Nanobody binding to a probable nicotinate-nucleotide adenylyltransferase

Our target is a probable nicotinate-nucleotide adenylyltransferase from Actinomycetota, a kind of enzyme that helps make NAD. The site we are looking at combines largely hydrophobic strands with helices and loops that carry polar and charged groups.

Here is the target: MSLRGSRRFMQPRMRGCRREPRSPGSLPSVSERVGIFGGTFDPIHSAHIAAAKAVRNTLELDRVLLIPAGDPWQKSGRVVADAQARLEMARLAVSGMAGLEVSDIEVLSSEPSITADTLEALAEEGRDLFLILGADAVANMPSWRRLDETRELATIVVVEREGESCVPPGDGWSVEHIKMERFDVSSSLIRERLRQGLPIDGLVPAPTAHYIQEHGLYTQPQ

And here is our starting nanobody: EVQLVESGGGVVQPGRSLRLSCAASGFTLDDYIMHWVRQAPGKGLEWIGNIAYNGYTVYNPSLKSLVTISRDDSTNTLYLQMNSLRAEDTAIYYCARDASGPEIGFEFDPAYWGKGTLVTVSS

Modelled complex:
């Protein structure tokens, strides 16, 4: 089942001009504009997809990279689906969607996932990075390591659900705000429904729902 | 079995202080990032702060002067100290364990939550 969440989620900007490049000493050349959408994706769901599409369309990004977190903390095996399963579910979810891609950069790392490291690895001349965060993630940013480096490497894109507002990251950050329709879906809701044997149609893309069913994911107590 | 049990809530007068506890079992607190979160009546979730596995704390800037997070590894108990309470601090207070490593990009999604403890600030 597909969602009709491709509608505009924020007020359009009234200018028809290209957006100015972020970098100092801007040149007239076109920069590649890449959205960075990190997350556990346990599993990926329709709100993730809607946000990625809304950001890409509103900010005219060339692409959005969905980056599932790796398994850096295996003290008790508490990641519900392993990193390879979460990676495959994300790939299935965006299959055939123009401008949405999945990167395994964090899954392949043997070190804990730190946003600054991922941004450093993706930074290059001629590329502008846009770190895509929901309101909850912005509120949690003070717990992140090496925030000064993240501030220098990326524009923060705050995705605000209908009826929510977010305290911005503060002075010194380059910030874009995007409003989107509220979807009453979360990874935790999906995991709980599966534990109860309830359907998840419409909460995740159909290929991802099929993968979950084939592999019996999220059906055990935990 | 992972369990988180909050306690210490109740009715308290404005201007007073209150310490909430979160007893953890089935895991050790110093292996995880632990969060305090609250939900006032009719509002969404508000993140209060966290304590990392190495003891380092980070707070919501709007609450930083009012709260302190600590833990006692010998009793496996997480604490939230709240000072100078006001009616707007009336909420259900939850402790939560982060499901993954220290940084998660798009959404805050802890795998384990307590049932919460109600704090009512009222004269």
């Amino acid at each position: 089942m597909s969602l009709r969440g491709s509608r505009r989620f924020m007020q359009p900007r009234m200018r028809g001009c290209r957006r100015e490049p972020r970098s100092p000493g801007s040149l007239p050349s076109v920069s590649e504009r890449v959205g960075i959408f990190g997350g556990t994706f346990d599993p990926i769901h329709s709100a993730h997809i809607a946000a990625a599409k809304a950001v890409r369309n509103t900010l005219e990004l060339d692409r959005v990279l969905l980056i599932p977190a790796g398994d850096p903390w295996q003290k008790s095996g508490r990641v519900v689906a392993d990193a390879q399963a979460r990676l495959e579910m994300a790939r299935l979810a965006v299959s055939g969607m123009a401008g949405l891609e999945v990167s395994d950069i964090e899954v392949l790392s043997s070190e804990p996932s730190i946003t600054a490291d991922t941004l450093e690895a993706l930074a290059e001349e001629g590329r502008d990075l846009f770190l895509i965060l929901g309101a909850d993630a912005v509120a949690n940013m003070p717990s992140w390591r090496r925030l000064d480096e993240t501030r220098e490497l990326a524009t923060i894109v705050v995705v605000e659900r209908e009826g929510e507002s977010c305290v911005p990251p503060g002075d010194g950050w380059s910030v874009e705000h995007i409003k989107m329709e509220r979807f009453d879906v979360s990874s935790s809701l999906i995991r709980e429904r599966l534990r109860q044997g309830l359907p998840i149609d419409g909460l995740v893309p159909a290929p991802t729902a099929h993968y979950i069913q084939e592999h019996g994911l999220y059906t055990q107590p935990q | 079995e992972v369990q988180l049990v909050e306690s210490g809530g109740g009715v308290v007068q404005p201007g007073r202080s209150l310490r909430l506890s979160c007893a953890a079992s089935g895991f050790t607190l110093d292996d995880y990032i632990m969060h305090w979160v609250r939900q006032a009546p009719g509002k969404g979730l508000e993140w209060i702060g966290n304590i990392a596995y190495n003891g380092y704390t980070v707070y919501n800037p709007s609450l930083k002067s009012l709260v302190t997070i600590s833990r006692d590894d010998s009793t496996n108990t997480l604490y939230l100290q709240m000072n100078s309470l006001r009616a707007e601090d009336t909420a259900i207070y939850y402790c939560a364990r982060d499901a993954s490593g220290p940084e998660i990009g798009f959404e805050f999604d802890p795998a384990y939550w307590g049932k919460g403890t109600l704090v009512t600030v009222s004269s």

We number each chain sequentially, without an antibody scheme. The structures are all computed, and every statement about binding is a prediction drawn from those models, with nothing measured. Each trial makes replacements in the best nanobody so far, which we call the template.

1. We begin in CDR3 with P102R and I104F. The proline only grazes target S113, S143 and R145, and the isoleucine grazes target W144. Computed binding stays about level, so we keep the template. The arginine forms a salt bridge with target E106, while the phenylalanine finds little to rest against.

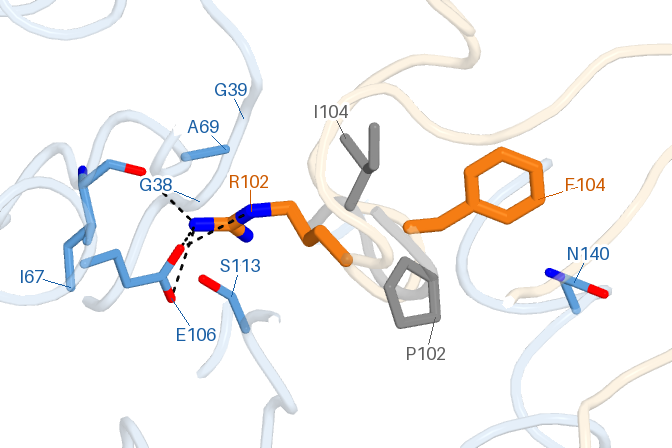
P102R and I104F near target G38, A69 and E106, with old side chains gray, new ones orange and target residues blue. In every panel, a dashed line is a polar contact in that particular model; the discussion ignores those that don't recur across predictions.

2. Now take F106I. This phenylalanine lies against target F37, H48, A51, I132, L133, G134 and V159, with backbone hydrogen bonds to G38 and G134. The variant is predicted to bind more weakly, and we drop it. Its placement is uncertain, but a shorter, branched side chain probably fills this hydrophobic pocket less well.

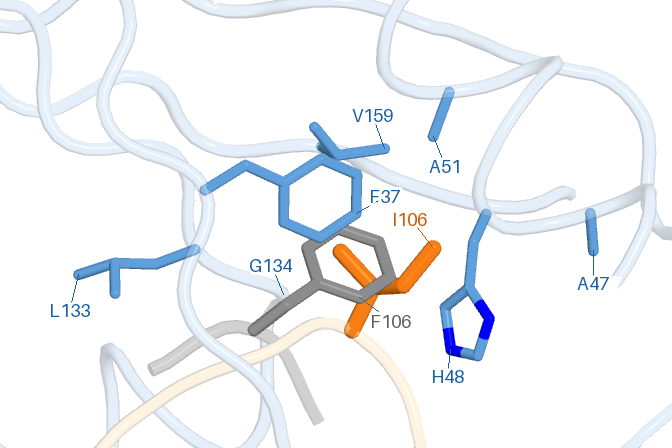
F106I among target F37, H48, L133 and V159.

3. F106Y changes that same ring, and D109F replaces an aspartate that forms a salt bridge with target R191. The modelled interface deteriorates, and the template stands. No reliable pose emerges. Burying a hydroxyl or losing the charge pair could each be costly.

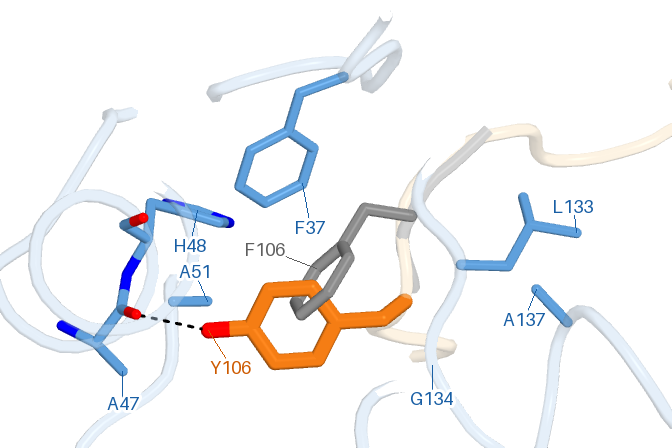
F106Y among target F37, H48, A51 and L133.

4. We pair D109K with Y112H, changing the partner of target R191 and a tyrosine resting on target R78. Computed binding goes down, so neither stays. The new contacts are uncertain. Lysine might repel the target arginine, though the histidine could also be responsible.

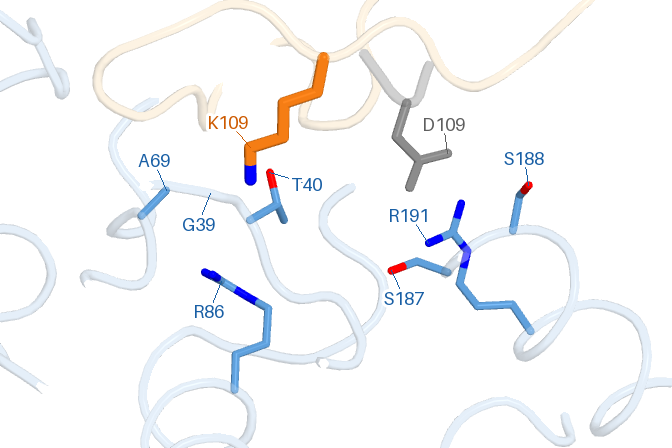
D109K, laid onto the earlier design's pose, near target S187, S188 and R191.

5. E107R replaces a glutamate that hydrogen-bonds to target H45 and H48. This is expected to be a weaker binder, and we keep the glutamate. The variant cannot be placed with confidence, but arginine presumably fails to accept those hydrogen bonds.

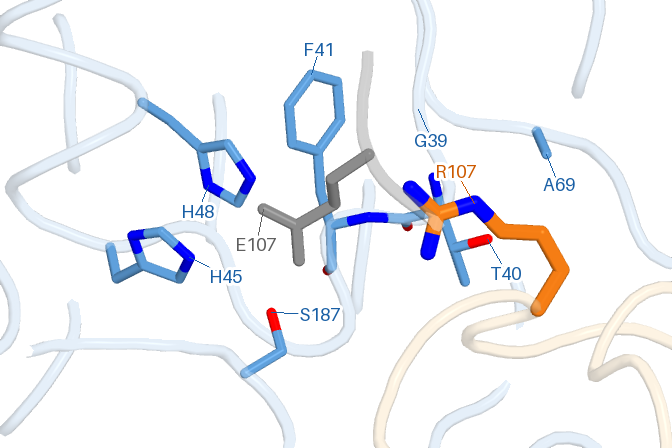
E107R, laid onto the earlier design's pose, near target H45 and H48.

6. Consider P102L with G105S. The proline skims target S113, S143 and R145, and the glycine skims target G38, G39 and A137. The modelled interaction gets much stronger, and this becomes the template. Leucine nestles against target G38, A69, E106 and S113, while serine makes only light contact. The pose shifts: binder I104 gains packing with target T118 and L131, binder N54 hydrogen-bonds to the backbone of target S143, and binder E107 loses its bond to target H45. Better seating of the loop is a plausible reason, but we cannot credit either replacement alone.

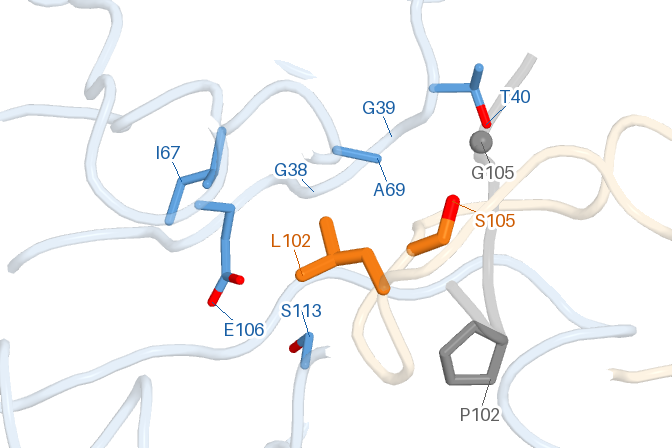
P102L and G105S near target G38, A69, E106 and S113, with the old binder laid onto the new pose.

7. We try I104F by itself, where the isoleucine now sits against target T115, T118 and L131. Computed binding goes up, and we keep it. The ring retains those neighbours and adds target I36, G38, I67, E106 and W144, apparently filling the space more completely. Recall that it made little contact in trial 1, so its value seems to depend on the surrounding loop and pose.

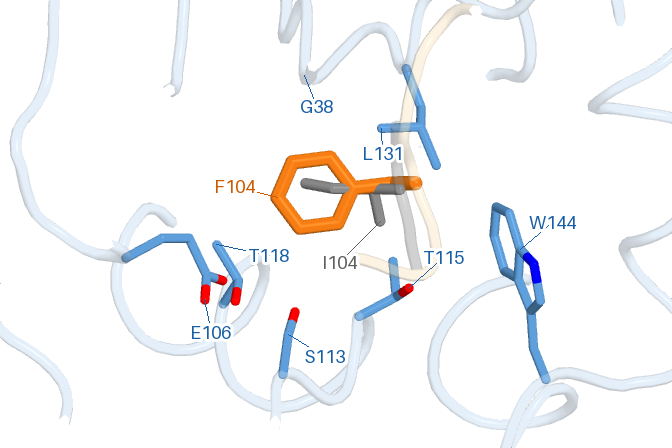
I104F among target T115, T118, L131 and W144.

8. P110L replaces a proline whose backbone hydrogen-bonds to target R191. The modelled interface improves, and leucine joins the template. It only brushes that arginine, but binder E103 gains a salt bridge with target R145. The benefit may be indirect, through a freer backbone.

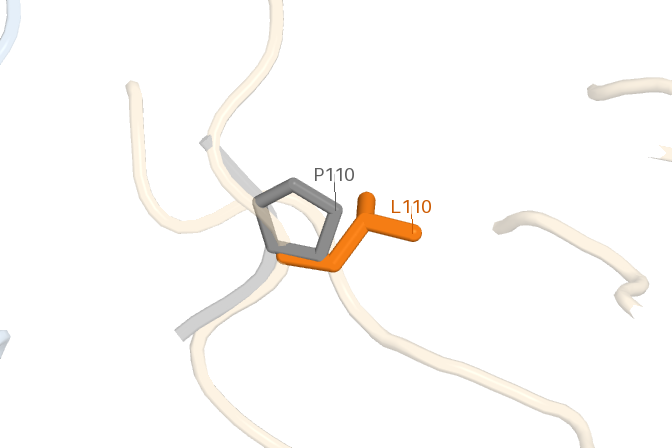
P110L, with no target residue near enough to draw.

9. Next come S100T and G101A. The serine lightly touches target T40 and A69, and the glycine target S113. Predicted binding is essentially unchanged, and we adopt neither. Threonine settles against both of its neighbours and hydrogen-bonds to T40, while alanine stays peripheral. So added contacts need not bring a gain.

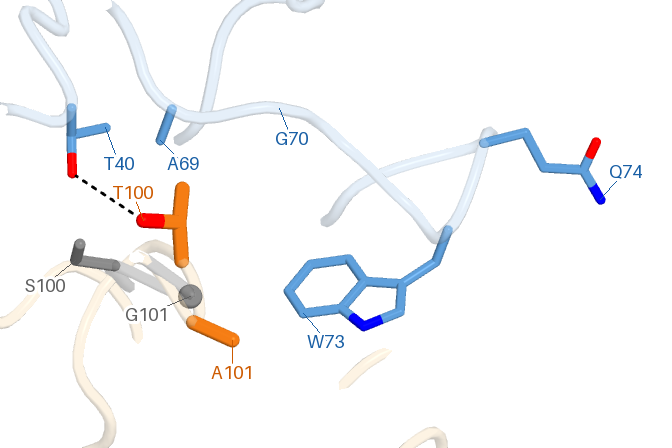
S100T and G101A near target T40, A69 and W73.

10. Here we combine L29F in CDR1, Y53R in CDR2, and D98E and S100T in CDR3. The leucine and aspartate have no lasting target contact, the tyrosine grazes target S143 and R145, and the serine grazes target T40 and A69. The variant is predicted to bind more tightly, and all four carry forward. Threonine repeats its contacts from trial 9, while binder F29 and E98 remain unengaged. Binder R53 approaches the like charge of target R145, which loses its salt bridge to binder E103. These contacts do not readily explain the gain.

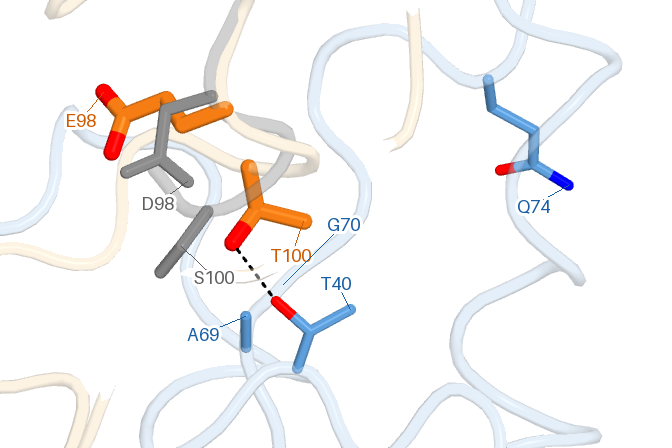
S100T and D98E with target T40, A69, G70 and Q74.

11. D109H changes only the aspartate, which pairs with target R191 but also lies near the negative target D42. Computed binding goes down sharply, so aspartate stays. Histidine rests on target T40 in a shifted pose. Binder Y56 loses its packing with target S143, and target T40 loses packing with binder A99 and its hydrogen bond to binder T100. The salt bridge probably helps anchor the pose, which would also fit trials 3 and 4.

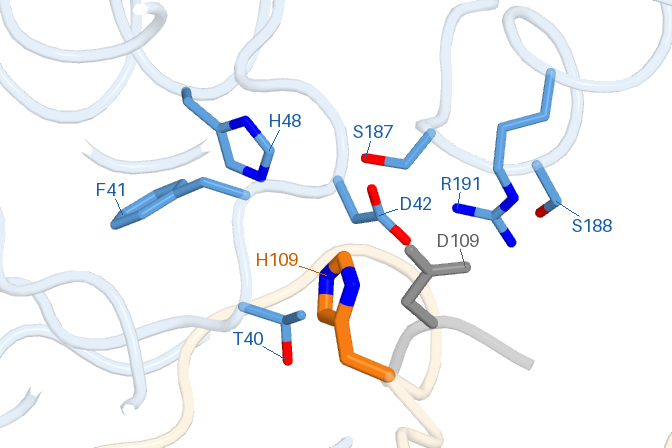
D109H near target T40, D42 and R191.

12. L102M replaces the leucine lying against target G38, G39, A69 and E106. The modelled interaction holds steady, and we retain leucine. Methionine keeps those contacts and reaches target I67. Binder E103 regains its salt bridge with target R145 but loses a backbone hydrogen bond to target S113. Either hydrophobic side chain seems to fit.

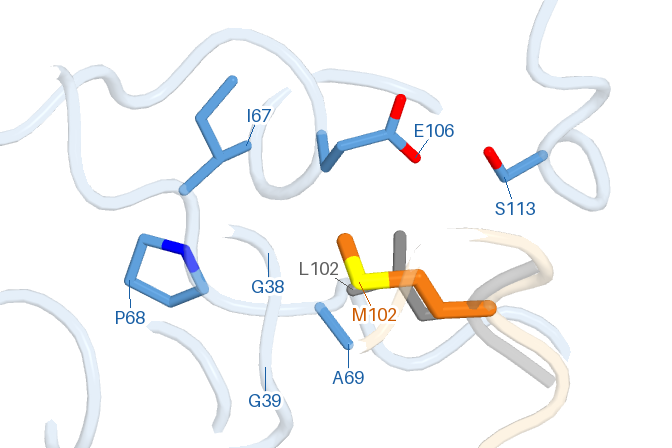
L102M among target G38, I67, A69 and E106.

13. With G101N we revisit the glycine that skims target S113. Computed binding hardly moves, and the template is unchanged. Asparagine makes the same glancing contact, suggesting that a side chain has little to do here.

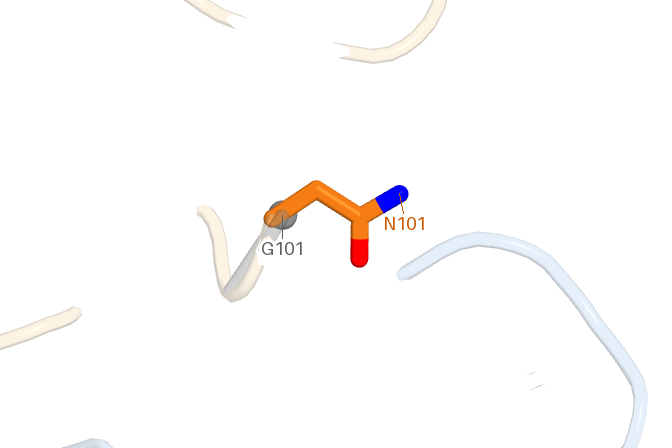
G101N, with no target residue within drawing distance.

14. In CDR2, A52Q replaces an alanine just touching target S143. We get what is expected to be a much weaker binder, and discard it. Yet glutamine packs against and hydrogen-bonds to target N140 and S143. The contacts leave the loss unexplained, though crowding or the cost of burying an amide is possible.

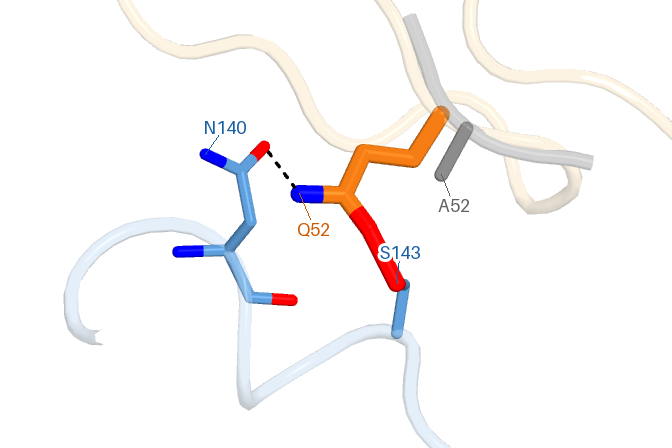
A52Q beside target N140 and S143.

15. Back in CDR3, F108P removes an aromatic ring resting on target D136 and N140. Predicted binding is about the same, so phenylalanine stays. Proline contacts target M1 and D136, while binder E103 and E107 lose hydrogen bonds to target S113 and H48, respectively. An aromatic group appears dispensable here.

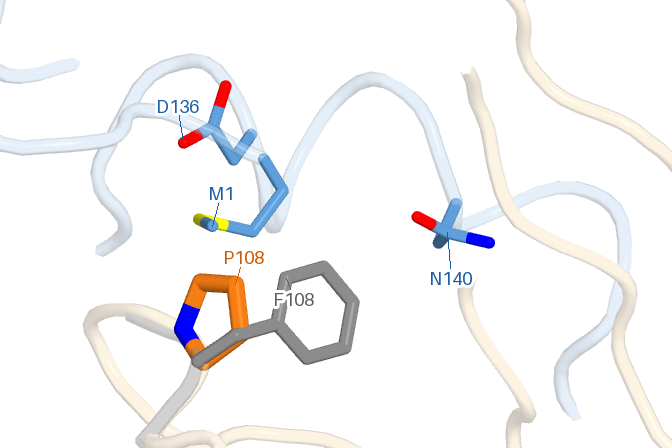
F108P near target M1, D136 and N140.

Our best design is therefore the one from trial 10, carrying L29F, Y53R, D98E, S100T, P102L, I104F, G105S and P110L. Its interface is modelled with confidence, and it is predicted to bind far more tightly than our starting nanobody.

Here is its sequence: EVQLVESGGGVVQPGRSLRLSCAASGFTFDDYIMHWVRQAPGKGLEWIGNIARNGYTVYNPSLKSLVTISRDDSTNTLYLQMNSLRAEDTAIYYCAREATGLEFSFEFDLAYWGKGTLVTVSS

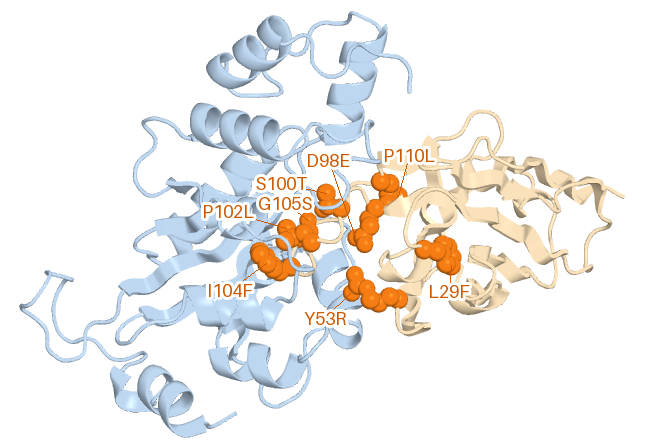
The whole final complex, with the target pale blue, the binder pale orange and side chains that differ from the start as orange spheres.

So what does this target want? The predictions favor a CDR3 with a hydrophobic centre: leucine or methionine at 102, phenylalanine at 104 against target L131 and W144, and phenylalanine at 106 against target F37 and V159. Around that centre they favor acidic residues, with binder D109 facing target R191 and binder E107 facing target H48 and R161. Binder E103 adds a network of hydrogen bonds, though we never vary it.

Binder positions 101 and 108 tolerate the replacements we try. The predictions argue against trading the ring at 106 for isoleucine, reversing the charge at 107, giving up the aspartate at 109, or enlarging the alanine at 52 to glutamine.